Client: The target is serine/threonine-protein phosphatase 1, and the site is crowded with arginines and histidines, mixed with acidic and hydrophobic groups. How does a binder satisfy so many charges while displacing their water?

Target: MLQTLRKLINRKETASGSVRAIVPEGQRAYAVGDIHGRRDLFEALMMAIEQDDAAAPPAETTVVLLGDLVDRGPDSAGVIALARDWQARRKVAILAGNHEEMFLNSLSDKETMRHFLRHGGRETILSYGLDRRKYENASLEETMELMRQAVPAEDIAFIESFEDMYAIGDYLFVHAGIEPGIPLEEQKPRSLRWIREPFLSHAAPHGHVVVHGHTIRDDPEDRGNRIGIDTGAYVSGRLTALVLEGDRRRYIEAVEENGQVSTRHSPANSAPHLVSA

Starting binder: MVDYDKLTGSELSALLAELDQAQFEIHRRAARAKGGSDEHALYALYSDLDSPNYSRALFDEAIQELAERRRQ

Consultant: We can compare each variant with the reference, the best design so far. All structures and binding outcomes here come from computation, not experiment. Swaps are always in the binder, and their contact partners belong to the target.

Client: Round one pairs H40R and D50H in helix 2. H40 hydrogen-bonds to target D218. D50 salt-bridges target R72 and hydrogen-bonds to H99, but lies near the like-charged D68. Is the pair likely to harm binding?

Consultant: Yes, it is predicted to be harmful. No reliable bound arrangement emerges. Losing the salt bridge may matter, but neither swap is isolated.

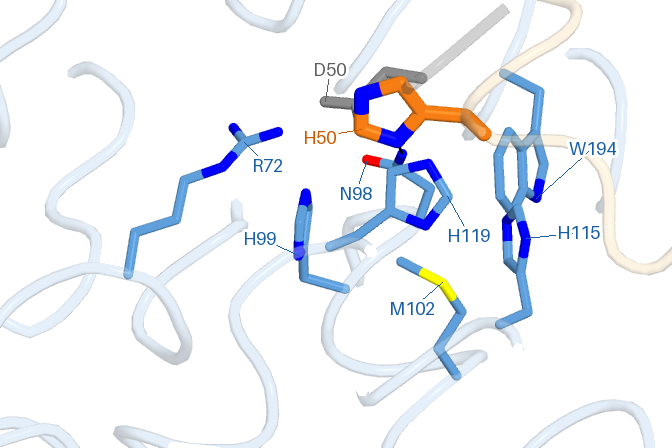
D50H near target R72 and H99, with the old side chain gray, the new one orange and target residues blue. Each close-up shows one of several predicted models, with close polar atoms joined by dashes; the discussion ignores those that don't recur across predictions.

Client: Y46 in helix 2 rests against target R72, Y234 and V235, and F59 in helix 3 against R118. Would Y46R with F59Y be worth keeping?

Consultant: No, predicted binding declines. The new contacts are uncertain, though an arginine beside target R72 could be repelled.

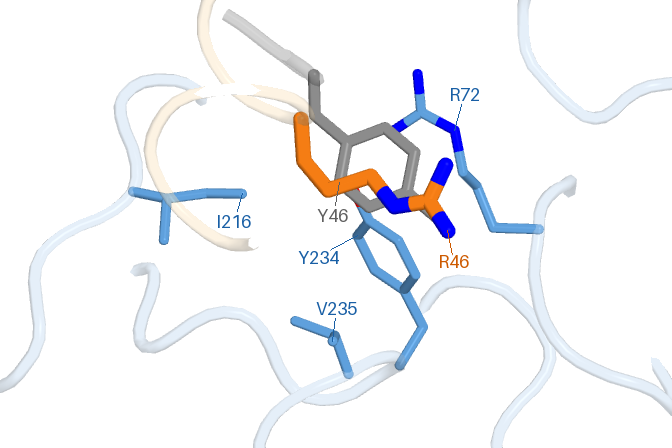
Y46R with target R72, Y234 and V235.

Client: Loop residue S51 only grazes target W194. Does the binder do better with S51Q?

Consultant: No, it is predicted to bind worse. Its placement is unresolved, and that faint original contact doesn't explain the loss.

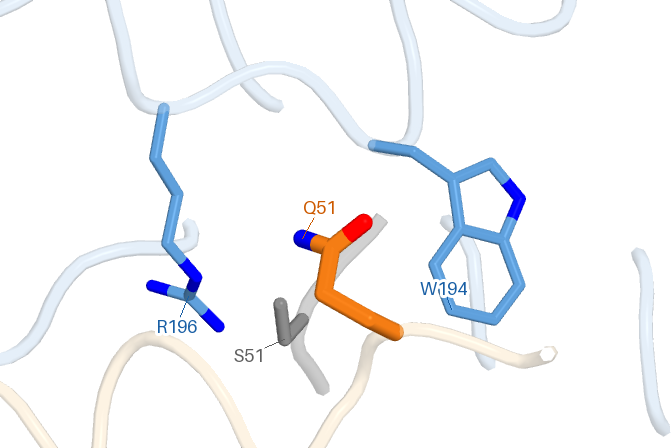
S51Q beside target W194 and R196.

Client: Take D50E, Y54Q and F59D. D50 pairs with target R72, loop residue Y54 leans on H115, and F59 on R118. Claim: this variant beats the reference. Agree or disagree?

Consultant: Disagree; computed binding is about equal. E50 keeps target R72 and H99, adds a salt bridge to R196, and touches H119 and W194. D59 salt-bridges R118, but Q54 has no steady partner and binder Y46 loses V235. Gains and losses may cancel.

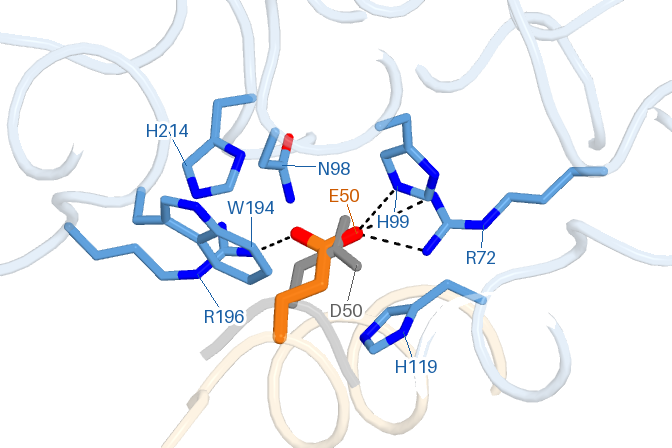
D50E among target R72, H99, H119, W194 and R196.

Client: In helix 1, G9 makes backbone hydrogen bonds with target E136 and A138, and L16 touches R118. Assuming G9R and L16Y were built with D50Y, replacing the acid at target R72, would that beat the reference?

Consultant: Probably not; it is expected to fall short. With no dependable pose, crowding at the glycine and loss of the acid are only possibilities.

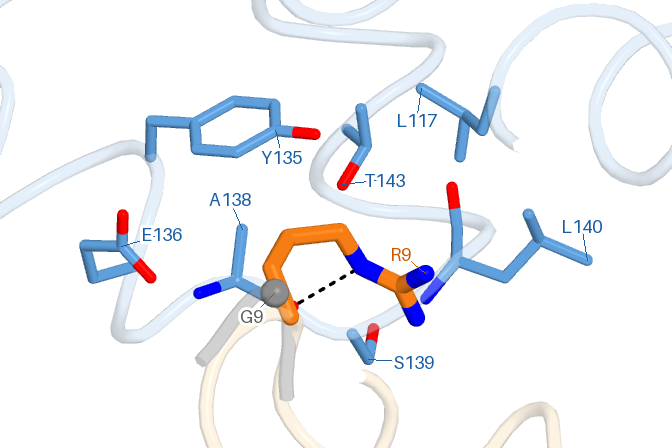
G9R near target E136 and A138.

Client: D5, in the opening loop, salt-bridges target K110 and R114. Is D5N likely to hurt?

Consultant: Yes, modelled binding suffers, so the start remains the reference. The geometry is uncertain, but asparagine keeps the size and drops the charge, suggesting that charge matters here.

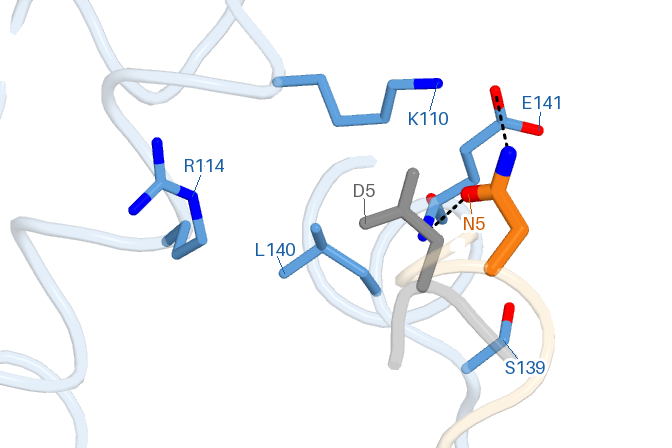
D5N with target K110 and R114.

Client: S47 in helix 2 hydrogen-bonds to target R196. If S47N were adopted, would it be worth keeping?

Consultant: Yes, predicted binding improves greatly, and this becomes the reference. N47 lies against target R196 and I216, with a backbone hydrogen bond to R196 and a hydrogen bond to I216's backbone. The longer amide probably reaches where serine cannot. Elsewhere, binder D5 gains target L140, and binder S13 hydrogen-bonds to R122.

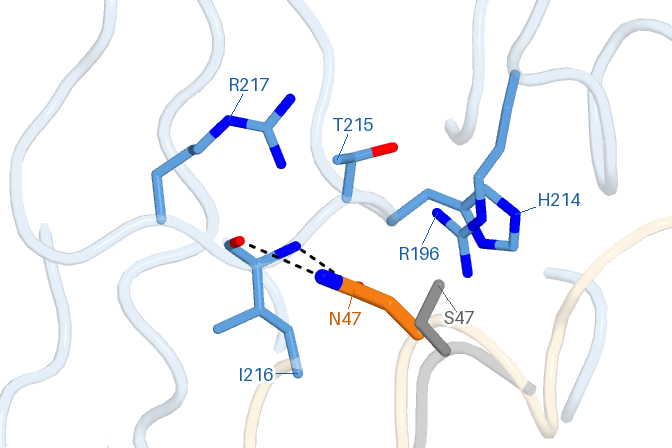
S47N with target R196 and I216.

Client: Loop residue T8 hydrogen-bonds to target E136's backbone and touches N137. Q23 in helix 1 hydrogen-bonds to R118, and D60 in helix 3 brushes R114 and H115. Is binding better with T8S, Q23M and D60Y?

Consultant: No, far worse by prediction, with no trustworthy pose. Methionine cannot replace glutamine's hydrogen bond, but the lost methyl group or acid could also contribute.

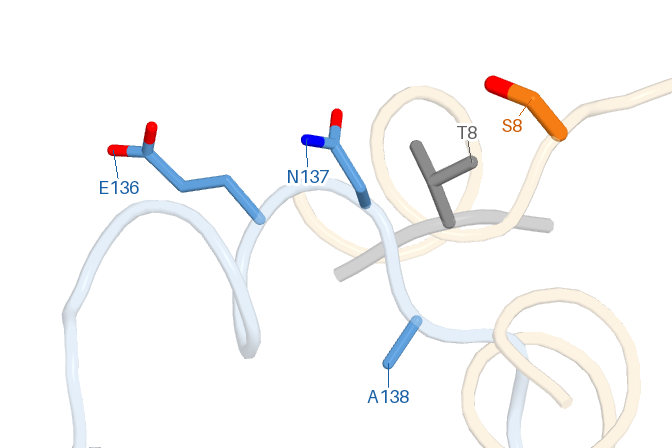
T8S laid onto the earlier design's pose, near target E136 and N137.

Client: D20 in helix 1 salt-bridges target R118, L42 in helix 2 covers V235, and N47 holds R196 and I216. Claim: D20S, L42E and N47V make a better binder. Agree?

Consultant: Disagree; it is computed to bind far worse. Its contacts can't be assigned, but each swap removes plausibly useful chemistry: a charge, a hydrophobic surface and a hydrogen-bonding amide.

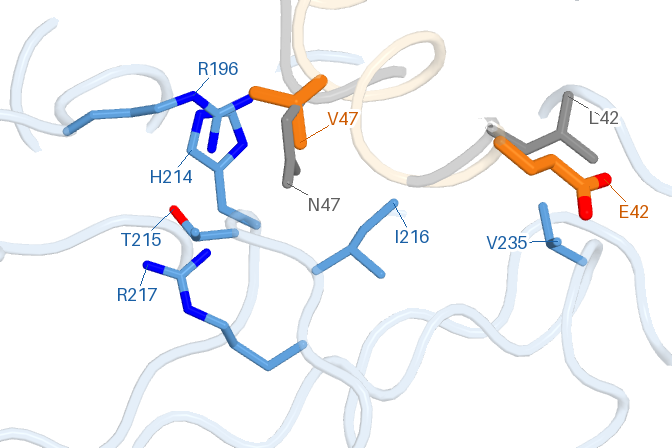
N47V and L42E on the earlier pose, with target R196, I216 and V235.

Client: Loop residue P52 sits against target W194. Assuming P52L were built, would it beat the reference?

Consultant: Probably not; the prediction falls far short and gives no clear placement. Proline may both fit the tryptophan ring and hold the loop in shape, which flexible leucine would do poorly.

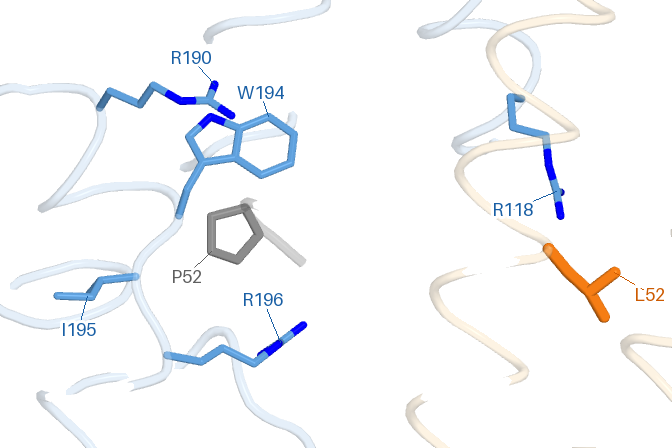
P52L on the earlier pose, beside target W194.

Client: In helix 1, S10 touches target E136 and bonds to it backbone to backbone, while L16 meets R118. L49 in helix 2 touches R118 and has a backbone hydrogen bond to H119. Are S10A, L16I and L49M likely to be harmful?

Consultant: No, they are predicted to help, and all enter the reference. A10 keeps the E136 contacts, I16 adds target L117, and M49 adds packing against H119. Binder Y54 gains hydrogen bonds to H115 and R118, although binder D5, L12 and L19 lose some packing. The fit around target R118 may improve, but no swap can take the credit alone.

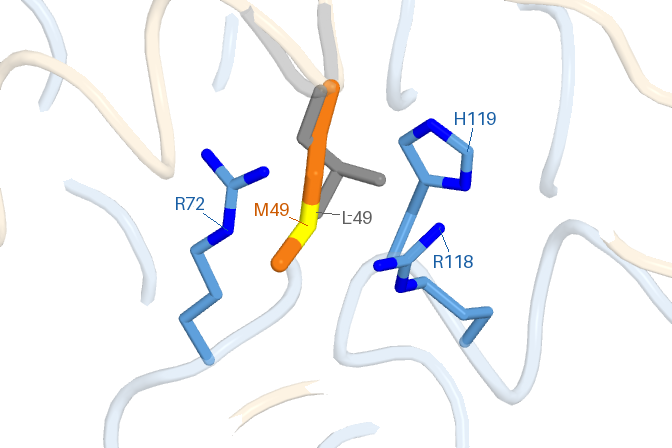
L49M with target R118 and H119.

Client: L19 in helix 1 skims target R118, D20 salt-bridges it, and F59 rests on H115 and R118. Would L19K, D20N and F59L be worth keeping?

Consultant: No, modelled binding declines sharply. K19 finds no steady partner, N20 only hydrogen-bonds to R118, and L59 shifts to R114. Binder G9 and Q23 lose hydrogen bonds, as does D50, despite gains such as a salt bridge from binder R56 to target E111. Removing an acid and adding a lysine near R118 plausibly spoils the charge match.

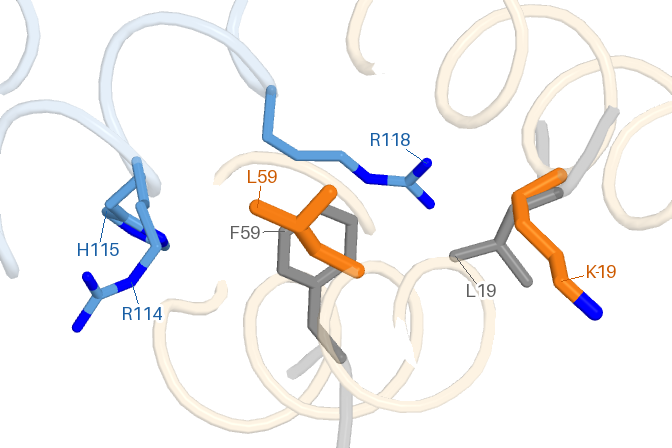
F59L and L19K with target R114, H115 and R118.

Client: Y4, in the opening loop, leans on target R114, and L19 scarcely reaches R118. Does the binder do better with Y4I and L19Y?

Consultant: Yes, it is predicted to bind better, and both carry forward. I4 still touches R114, while Y19 settles against R118. Binder R56 gains target T112 and binder D5 regains L140, though Q23 loses its bond to R118. An aromatic ring suits arginine's flat charged group, a possible explanation that this pair doesn't isolate.

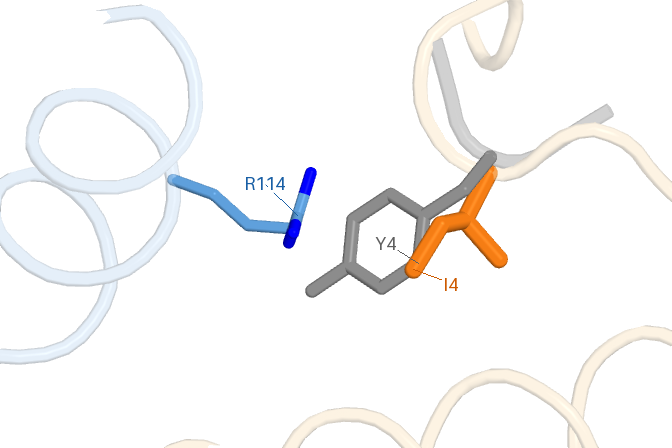
Y4I beside target R114.

Client: S13 in helix 1 lightly contacts target R122 and Y135. E39 in helix 2 touches V235 and S236, near the like-charged D218. Claim: S13P with E39Y improves binding. Agree or disagree?

Consultant: Disagree; expected binding is far worse, and the pose is unsettled. Proline may disrupt the helix, or tyrosine may be too bulky.

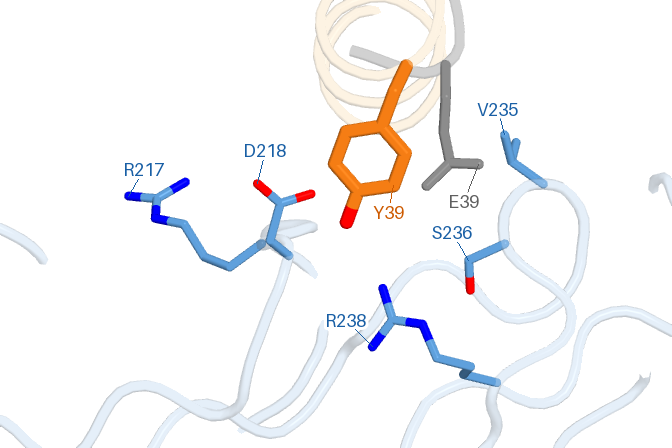
E39Y on the earlier pose, near target D218, V235 and S236.

Client: I4 touches target R114, while L12 in helix 1 just grazes R114 and L117. If I4Y with L12R were built, would it win?

Consultant: Probably not; they are predicted to be even, so the reference stays. Y4 keeps R114. R12 hydrogen-bonds to target T143 and the backbone of A138 and S139, and touches L140. However, binder Y54 loses packing against H115 and binder R56 loses T112, perhaps offsetting the gains.

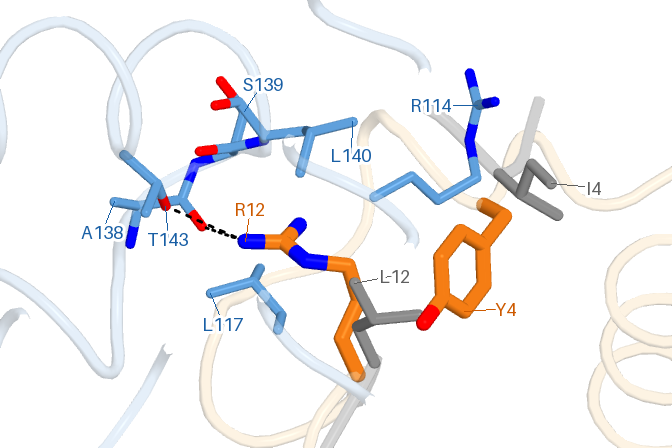
L12R and I4Y with target R114, A138, S139 and T143.

Client: G9 bonds to the backbone of target E136 and A138, D50 engages target R72, H99 and H214, and S51 brushes W194 and R196. Are G9E, D50L and S51N likely to harm binding?

Consultant: Yes, the predicted harm is large, with no credible pose. Leucine cannot pair with target R72, and glutamate may crowd the backbone contact, but the swaps' effects can't be separated.

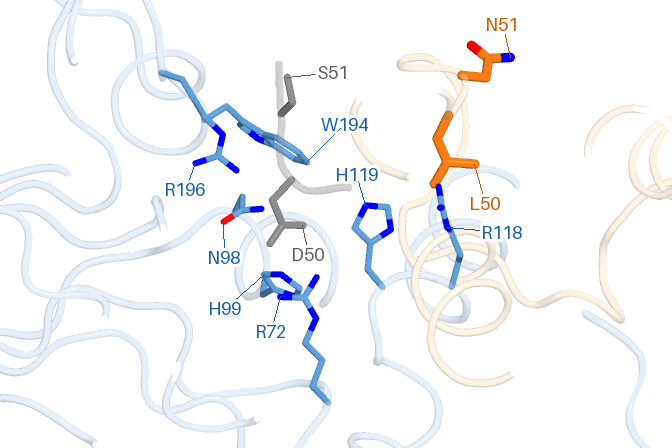
D50L and S51N on the earlier pose, with target R72, H99, W194 and R196.

Client: Which design comes out best?

Consultant: The one carrying Y4I, S10A, L16I, L19Y, S47N and L49M, predicted to bind far better than the start, with a confidently modelled interface.

Final binder: MVDIDKLTGAELSALIAEYDQAQFEIHRRAARAKGGSDEHALYALYNDMDSPNYSRALFDEAIQELAERRRQ

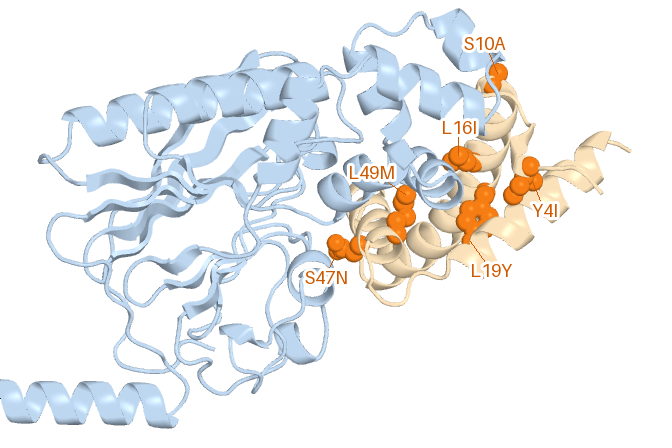
The final complex, with the target pale blue, the binder pale orange and side chains that differ from the start as orange spheres.

Client: So what does this target want?

Consultant: The predictions favor binder acids facing its positive charges: D5 at target K110 and R114, D20 at R118, and D50, or possibly glutamate, at target R72. They favor the amide of N47 by target R196 and I216, and P52 against W194. Single swaps support binder D5, N47 and P52, and serine over glutamine at 51.

Grouped swaps suggest more tentatively that binder I16, Y19, M49 and F59 should surround target R118 with hydrophobic and aromatic surfaces, that binder L42 and Y46 should cover target V235, and that binder G9 should stay small. The predictions argue against neutralizing the paired acids, placing positive charges beside target R72 or R118, and putting proline inside helix 1.